Mutating a three-helix minibinder against calmodulin

The target was calmodulin from Macrostomum lignano: MKINQNLMDALKISDEELEELKEAFAIFDQDKSGFIEPQELRHILQVLGQNPTKAEIDSIIAEADVIVIDGKIDFNEFARIMKSNYKFKSASEMDNELMSAFQVFDRDSNGYISRQELEFVLTSIGERLTSEEVDEMFRFADTNEDGRISYKEFVVLFNHSFKGSFA

The starting binder was: SRAREFREQLERYAEEAKREPSRDPLVKLMFMAAQIYKAIMEAGEPDEELEELFAEAQRALRRLLRALQ

All structures and binding effects described here came from computation rather than measurement.

The first variant, Q58T + L68I, ranked worse than the starting design, which remained the reference. In binder helix 3, Q58 had hydrogen-bonded to the target backbone at L122, I125 and E127, whereas the shorter threonine kept only the bond to E127. Binder I68 lay against target F140 as leucine had, so lost reach at position 58 seemed the likelier cause.

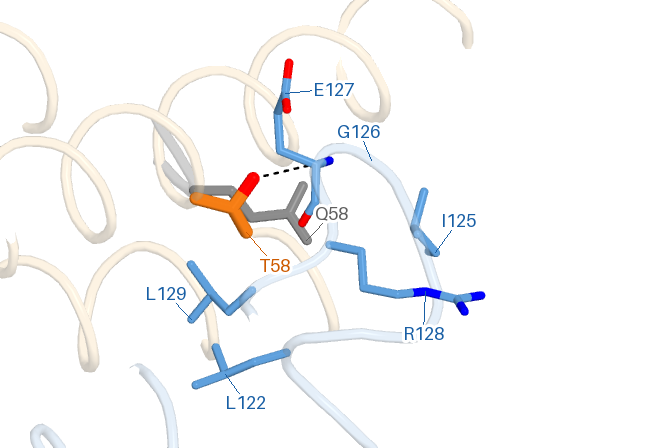
Q58T beside target L122 and I125 through L129, with the old side chain gray, the new one orange and target residues blue. Each close-up shows one of several predicted models, with close polar atoms joined by dashes; only those that persist from model to model count as bonds in the text.

Predicted affinity fell with R23V + F54L + A55Y. In binder helix 2, valine kept R23's contacts with target F140 and L157 but missed T143. In helix 3, L54 held target I125 but lost V121, and Y55 found no partner beyond target E127. The smaller side chains may have covered too little surface.

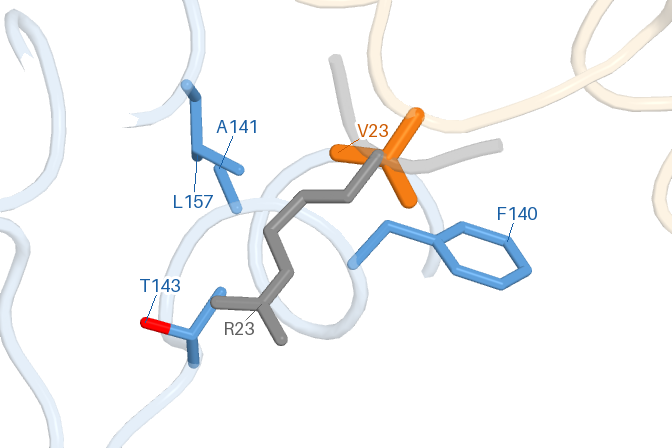
R23V with target F140, A141, T143 and L157.

E16L + F31H brought a predicted loss. F31, in binder helix 2, had nestled among target L98, A101, F102, F154 and F158; histidine retained only L98 and A101. A smaller, polar ring probably suited this oily pocket poorly, although leucine in helix 1 also gave up E16's hydrogen bond to target N51.

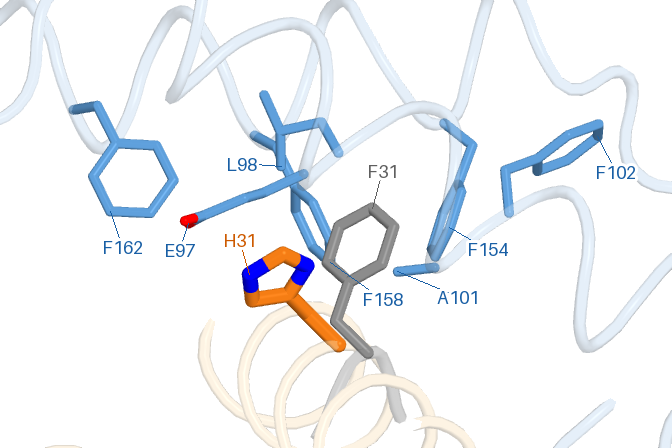
F31H among target L98, A101, F102, F154 and F158.

R12L + F31H also ranked worse. In binder helix 1, R12 had formed a salt bridge with target E56 and a hydrogen bond to the backbone of target N51, both traded for a leucine contact with target T53. Binder H31 again lost target F154 and F158, which strengthened the suspicion against it.

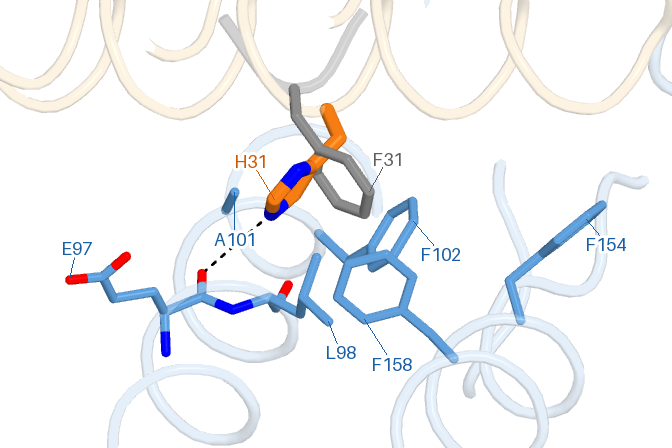
F31H with target L98, F102, F154 and F158.

For E11D + F54H + Q58L, the predicted effect was strongly negative, and no reliable binding pose emerged. Binder E11 had only grazed target T53. The other mutations looked more disruptive: histidine brought polarity to where F54 had met target V121 and I125, and leucine's side chain could not make Q58's hydrogen bonds.

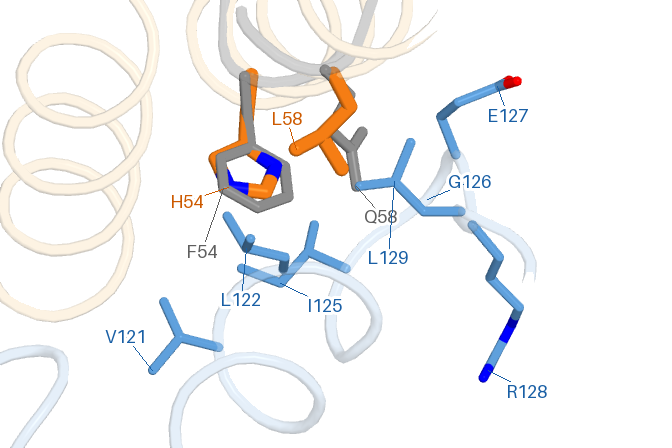
Q58L and F54H near target V121, L122, I125 and E127.

R23H + R59H left the ranking about the same, and the reference stayed. Binder H23 kept target F140 while losing T143 and L157. Binder H59, in helix 3, still touched target E127 but without the salt bridge. Those lost contacts apparently mattered little here.

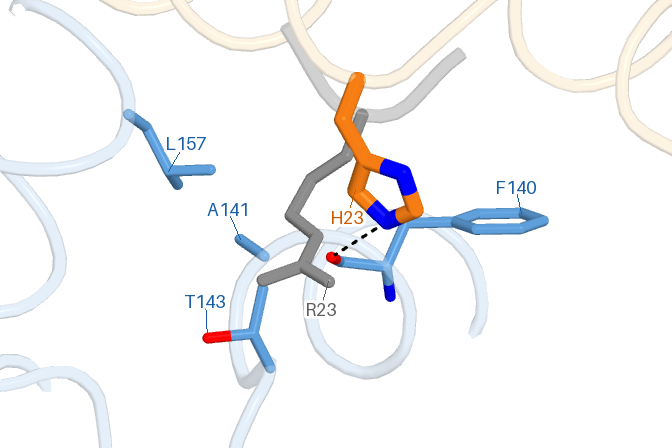
R23H beside target F140, A141, T143 and L157.

The modelled interface deteriorated with D24E + Q58G. At the start of binder helix 2, D24 had hydrogen-bonded to target S161, while the longer glutamate merely brushed target L157. Glycine removed Q58's bonds to the target loop and, being a poor helix former, may also have loosened helix 3.

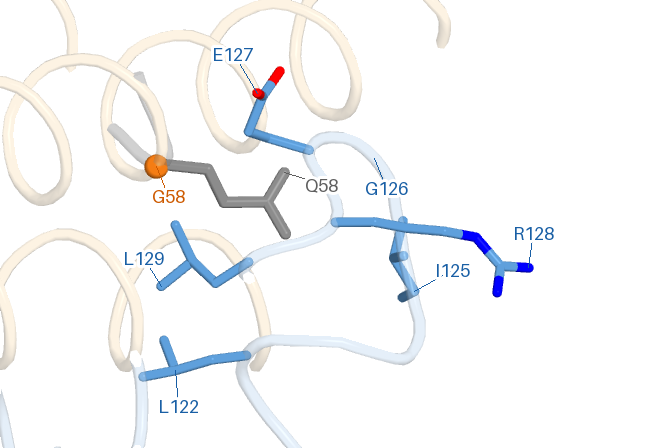
Q58G with target L122 and I125 through L129.

With Q9R + K28R, predicted affinity rose, and this variant became the reference. Q9, in binder helix 1, had hardly reached the target, but arginine formed a salt bridge with target E97, despite lying near the positive target K89. In helix 2, R28 kept lysine's contact with target F158 and added F162. Arginine's flat, charged tip suits both carboxylates and aromatic rings, so either mutation could have helped.

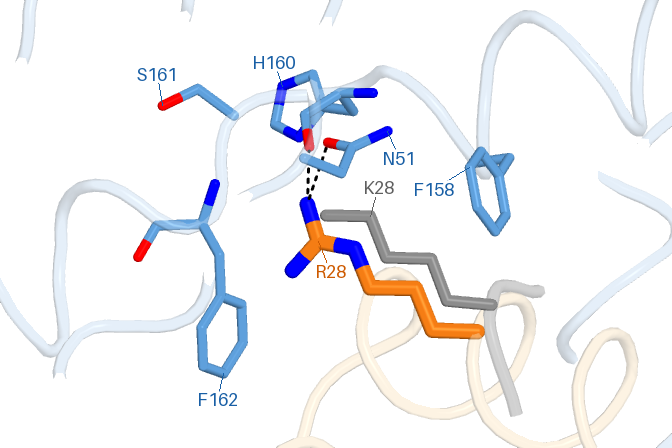
K28R with target N51, F158, H160, S161 and F162.

D24Y + A60S produced a predicted gain and was carried forward. Binder D24 had been hydrogen-bonding to target H160; tyrosine gave up that bond but rested against both H160 and L157. Position 60, in helix 3, had no lasting target contact before or after. The broad ring at 24 was the more plausible contributor, though it was not tested alone.

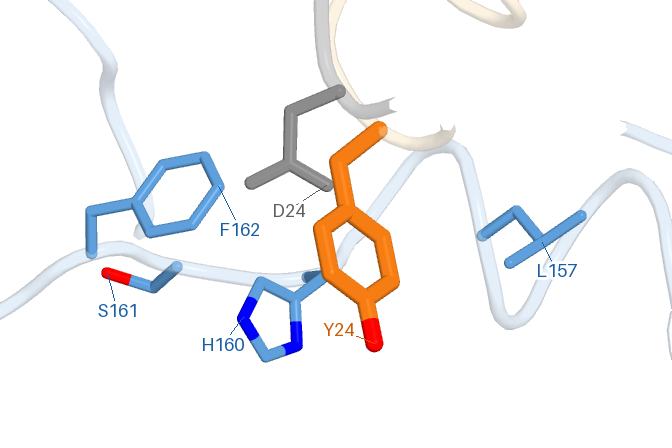
D24Y beside target L157, H160, S161 and F162.

Q35M + Y37H ranked below the new reference. Both sat in binder helix 2, where methionine touched target A101 just as glutamine had. Histidine kept Y37's contacts with target V121 and I125 but lost V104, and binder F54 slipped off target V121. Coverage of this hydrophobic patch may have thinned in this combination.

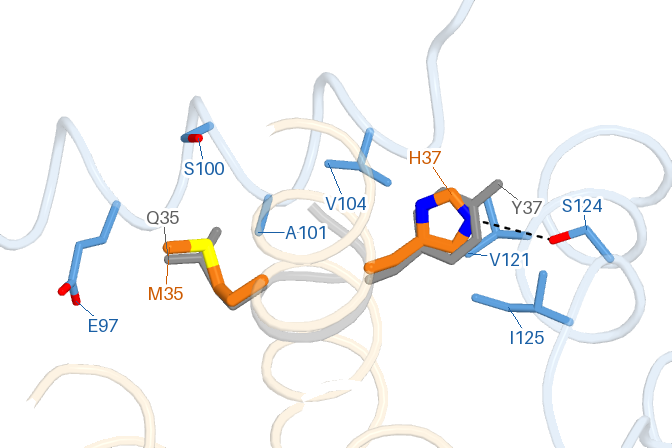
Y37H and Q35M near target A101, V104, V121 and I125.

Predicted affinity fell sharply with F31L + Q58Y, which could not be placed on the target with confidence. Leucine removed the binder ring that had lain against target L98, A101 and F158. Tyrosine was perhaps too bulky for the loop where Q58 had bonded to the target backbone.

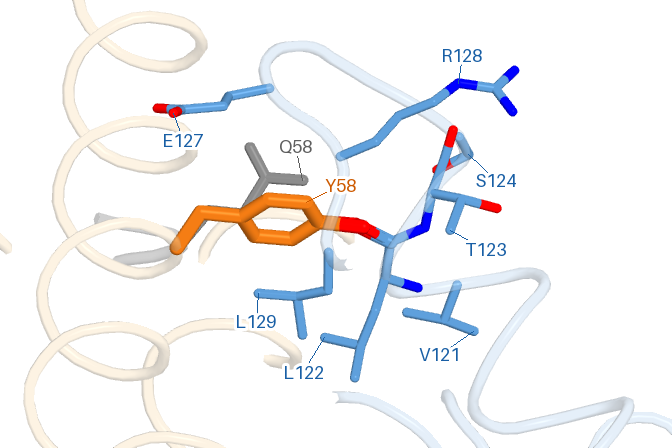
Q58Y with target V121 through S124 and E127 through L129.

The predicted effect of Q35M + Y37H + L65M was negative. Binder M35 stayed on target A101, and H37 again lost target V104. In helix 3, methionine kept L65's contacts with target E136 and M137 and exchanged E133 for F140, which did not rescue the other two mutations.

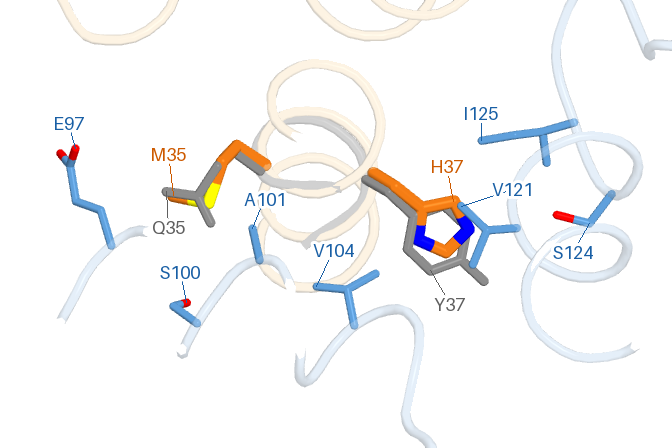
Y37H and Q35M with target S100, A101, V104, V121 and I125.

R12V + Q35M made no clear difference to the ranking and was not kept. Binder V12 gave up the salt bridge to target E56 but fitted against target T53, K54 and I57, while M35 still touched target A101. The new packing may have offset the lost charge pair.

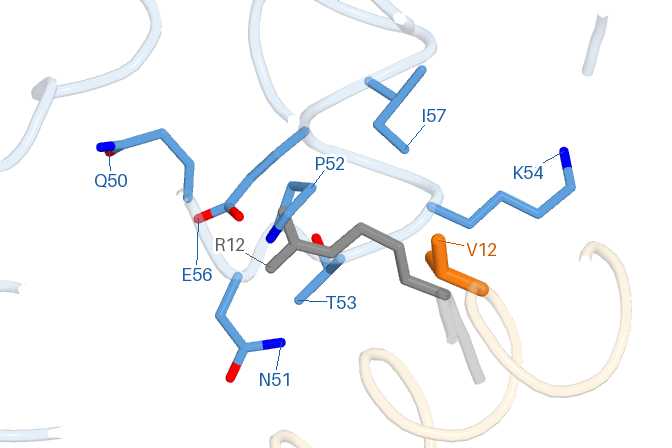
R12V beside target T53, K54, E56 and I57.

A predicted loss followed E8D + E16S + R28D. In binder helix 1, D8 landed near the like-charged target E56, and S16 lost glutamate's contact with target F162. Binder D28 still touched target F158 but could not replace arginine's hydrogen bonds to the backbone carbonyls of F158 and H160. Any of these could have contributed.

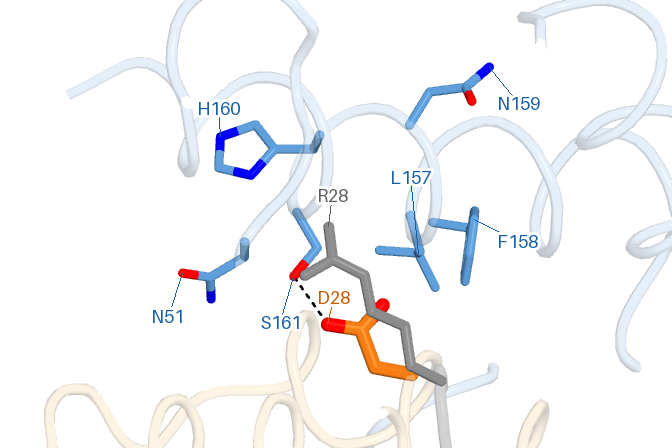
R28D with target N51 and L157 through S161.

The modelled interface improved with R12V + Y13R + Y37H, which became the reference. Binder V12 again settled against target T53, K54 and I57. Next to it, R13 left tyrosine's partner, target F158, and hydrogen-bonded to target N51 and the backbone of Q50. Binder R9 moved from target E97 to N51 and T53, and H37 this time kept all of tyrosine's partners, including target V104. Since R12V and Y37H had appeared earlier without gains, Y13R was a plausible driver, though it may have needed the others.

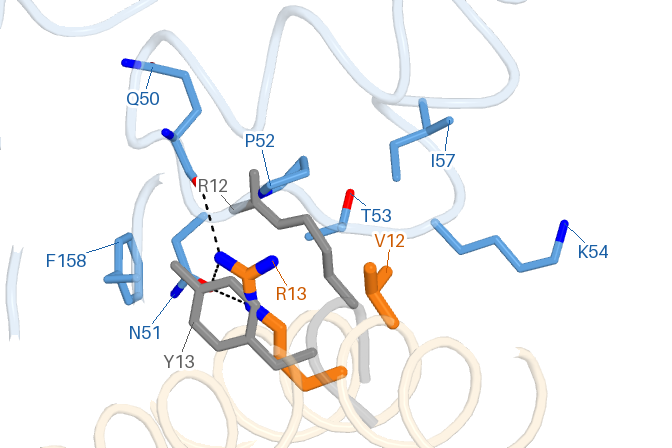
R12V and Y13R with target Q50 through K54, I57 and F158.

Y24R + F54L ranked far worse. Binder R24 stayed against target L157 and H160 and added a hydrogen bond to the L157 backbone, but lost tyrosine's contact with target F162. Binder L54 again held target I125 without V121. Removing aromatic rings from separate patches may have been costly, although the modest contact changes did not fully explain so large a drop.

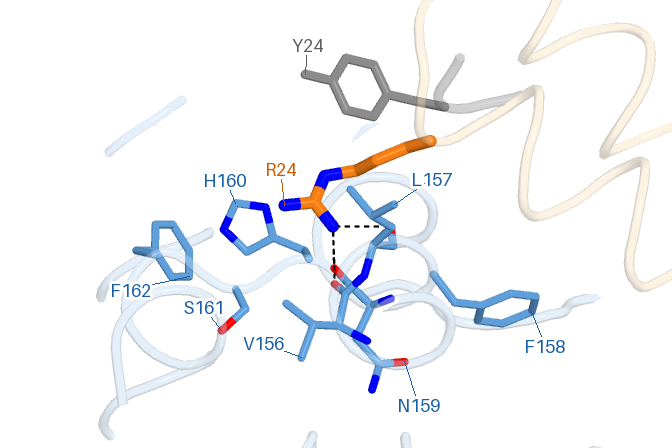
Y24R beside target L157, H160 and F162.

R23N + R62F caused a large predicted loss and left no dependable pose. Binder R23 had stretched along target F140, T143 and L157, a long span for asparagine. In helix 3, R62 had made a salt bridge with target E133 and a hydrogen bond to the backbone of target R128, neither possible for phenylalanine. Because histidine had been tolerated at 23, suspicion fell more on R62F.

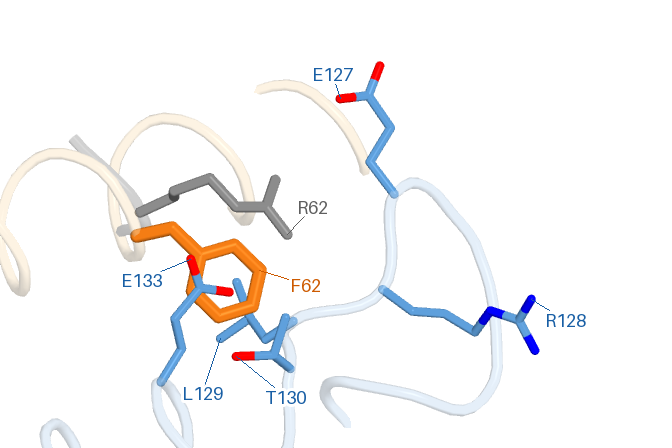
R62F, with the variant laid onto the earlier design's pose, near target E127 through T130 and E133.

With V12E + R23Y + Q58H, predicted affinity dropped steeply and the binding pose became uncertain. Glutamate put a negative charge on the binder near target I57 and the acidic E56. Tyrosine replaced binder R23 beside target F140, and a rigid histidine probably could not reproduce Q58's bonds to the target backbone. Their separate effects were unresolved.

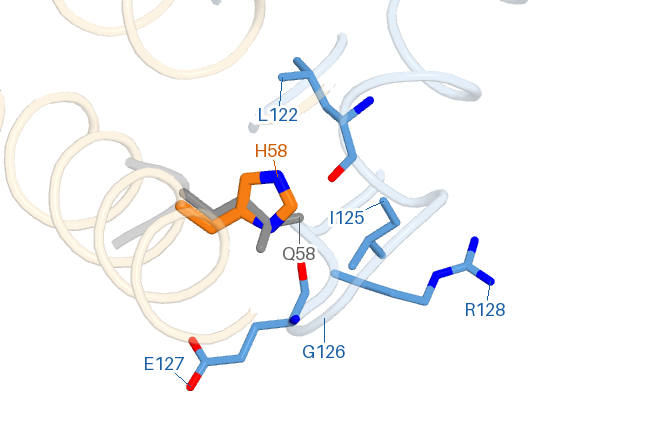
Q58H with target L122 and I125 through R128.

The best design overall carried Q9R + R12V + Y13R + D24Y + K28R + Y37H + A60S. It ranked far better than the start and had a confidently predicted interface.

Its sequence was: SRAREFRERLEVRAEEAKREPSRYPLVRLMFMAAQIHKAIMEAGEPDEELEELFAEAQRSLRRLLRALQ

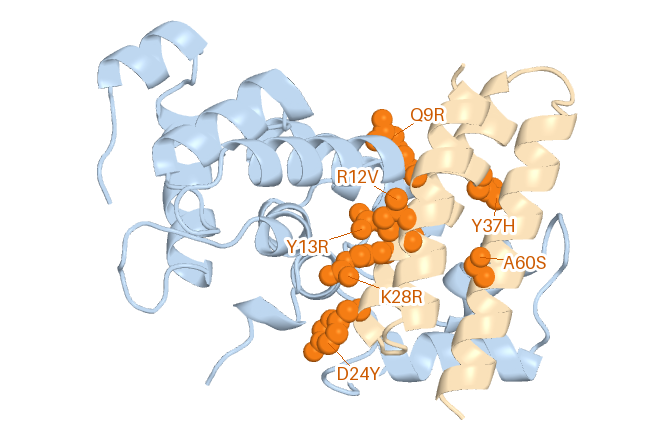
The whole final complex, with the target pale blue, the binder pale orange and side chains that differ from the start as orange spheres.

The predictions favored a binder that covered calmodulin's hydrophobic surface and secured the edges with hydrogen bonds. Mutations always came in groups, so preferences at single positions remained inferences. At the center, they favored phenylalanine at binder 31, against target L98, A101 and F158, and at binder 54, against target V121 and I125. Binder L26, V27, M30, A34 and L61 completed this nonpolar face but were never varied. Histidine could serve at binder 37, though it appeared in a gain only alongside R12V + Y13R.

At the edges, the predictions favored glutamine at binder 58 for the target backbone at L122, I125 and E127, since every variant replacing it ranked lower. They also favored arginine at binder 62 for target E133, and tyrosine at 24 with arginine at 28 for the target stretch from L157 to F162. In helix 1, the preferred combination was a compact valine at 12 against target I57, flanked by arginines at 9 and 13 bonding around target N51. The changes to avoid, by these predictions, were smaller or polar side chains in place of the central phenylalanines, acidic ones at binder 12 or 28, and replacements that could not make the bonds of binder Q58 and R62.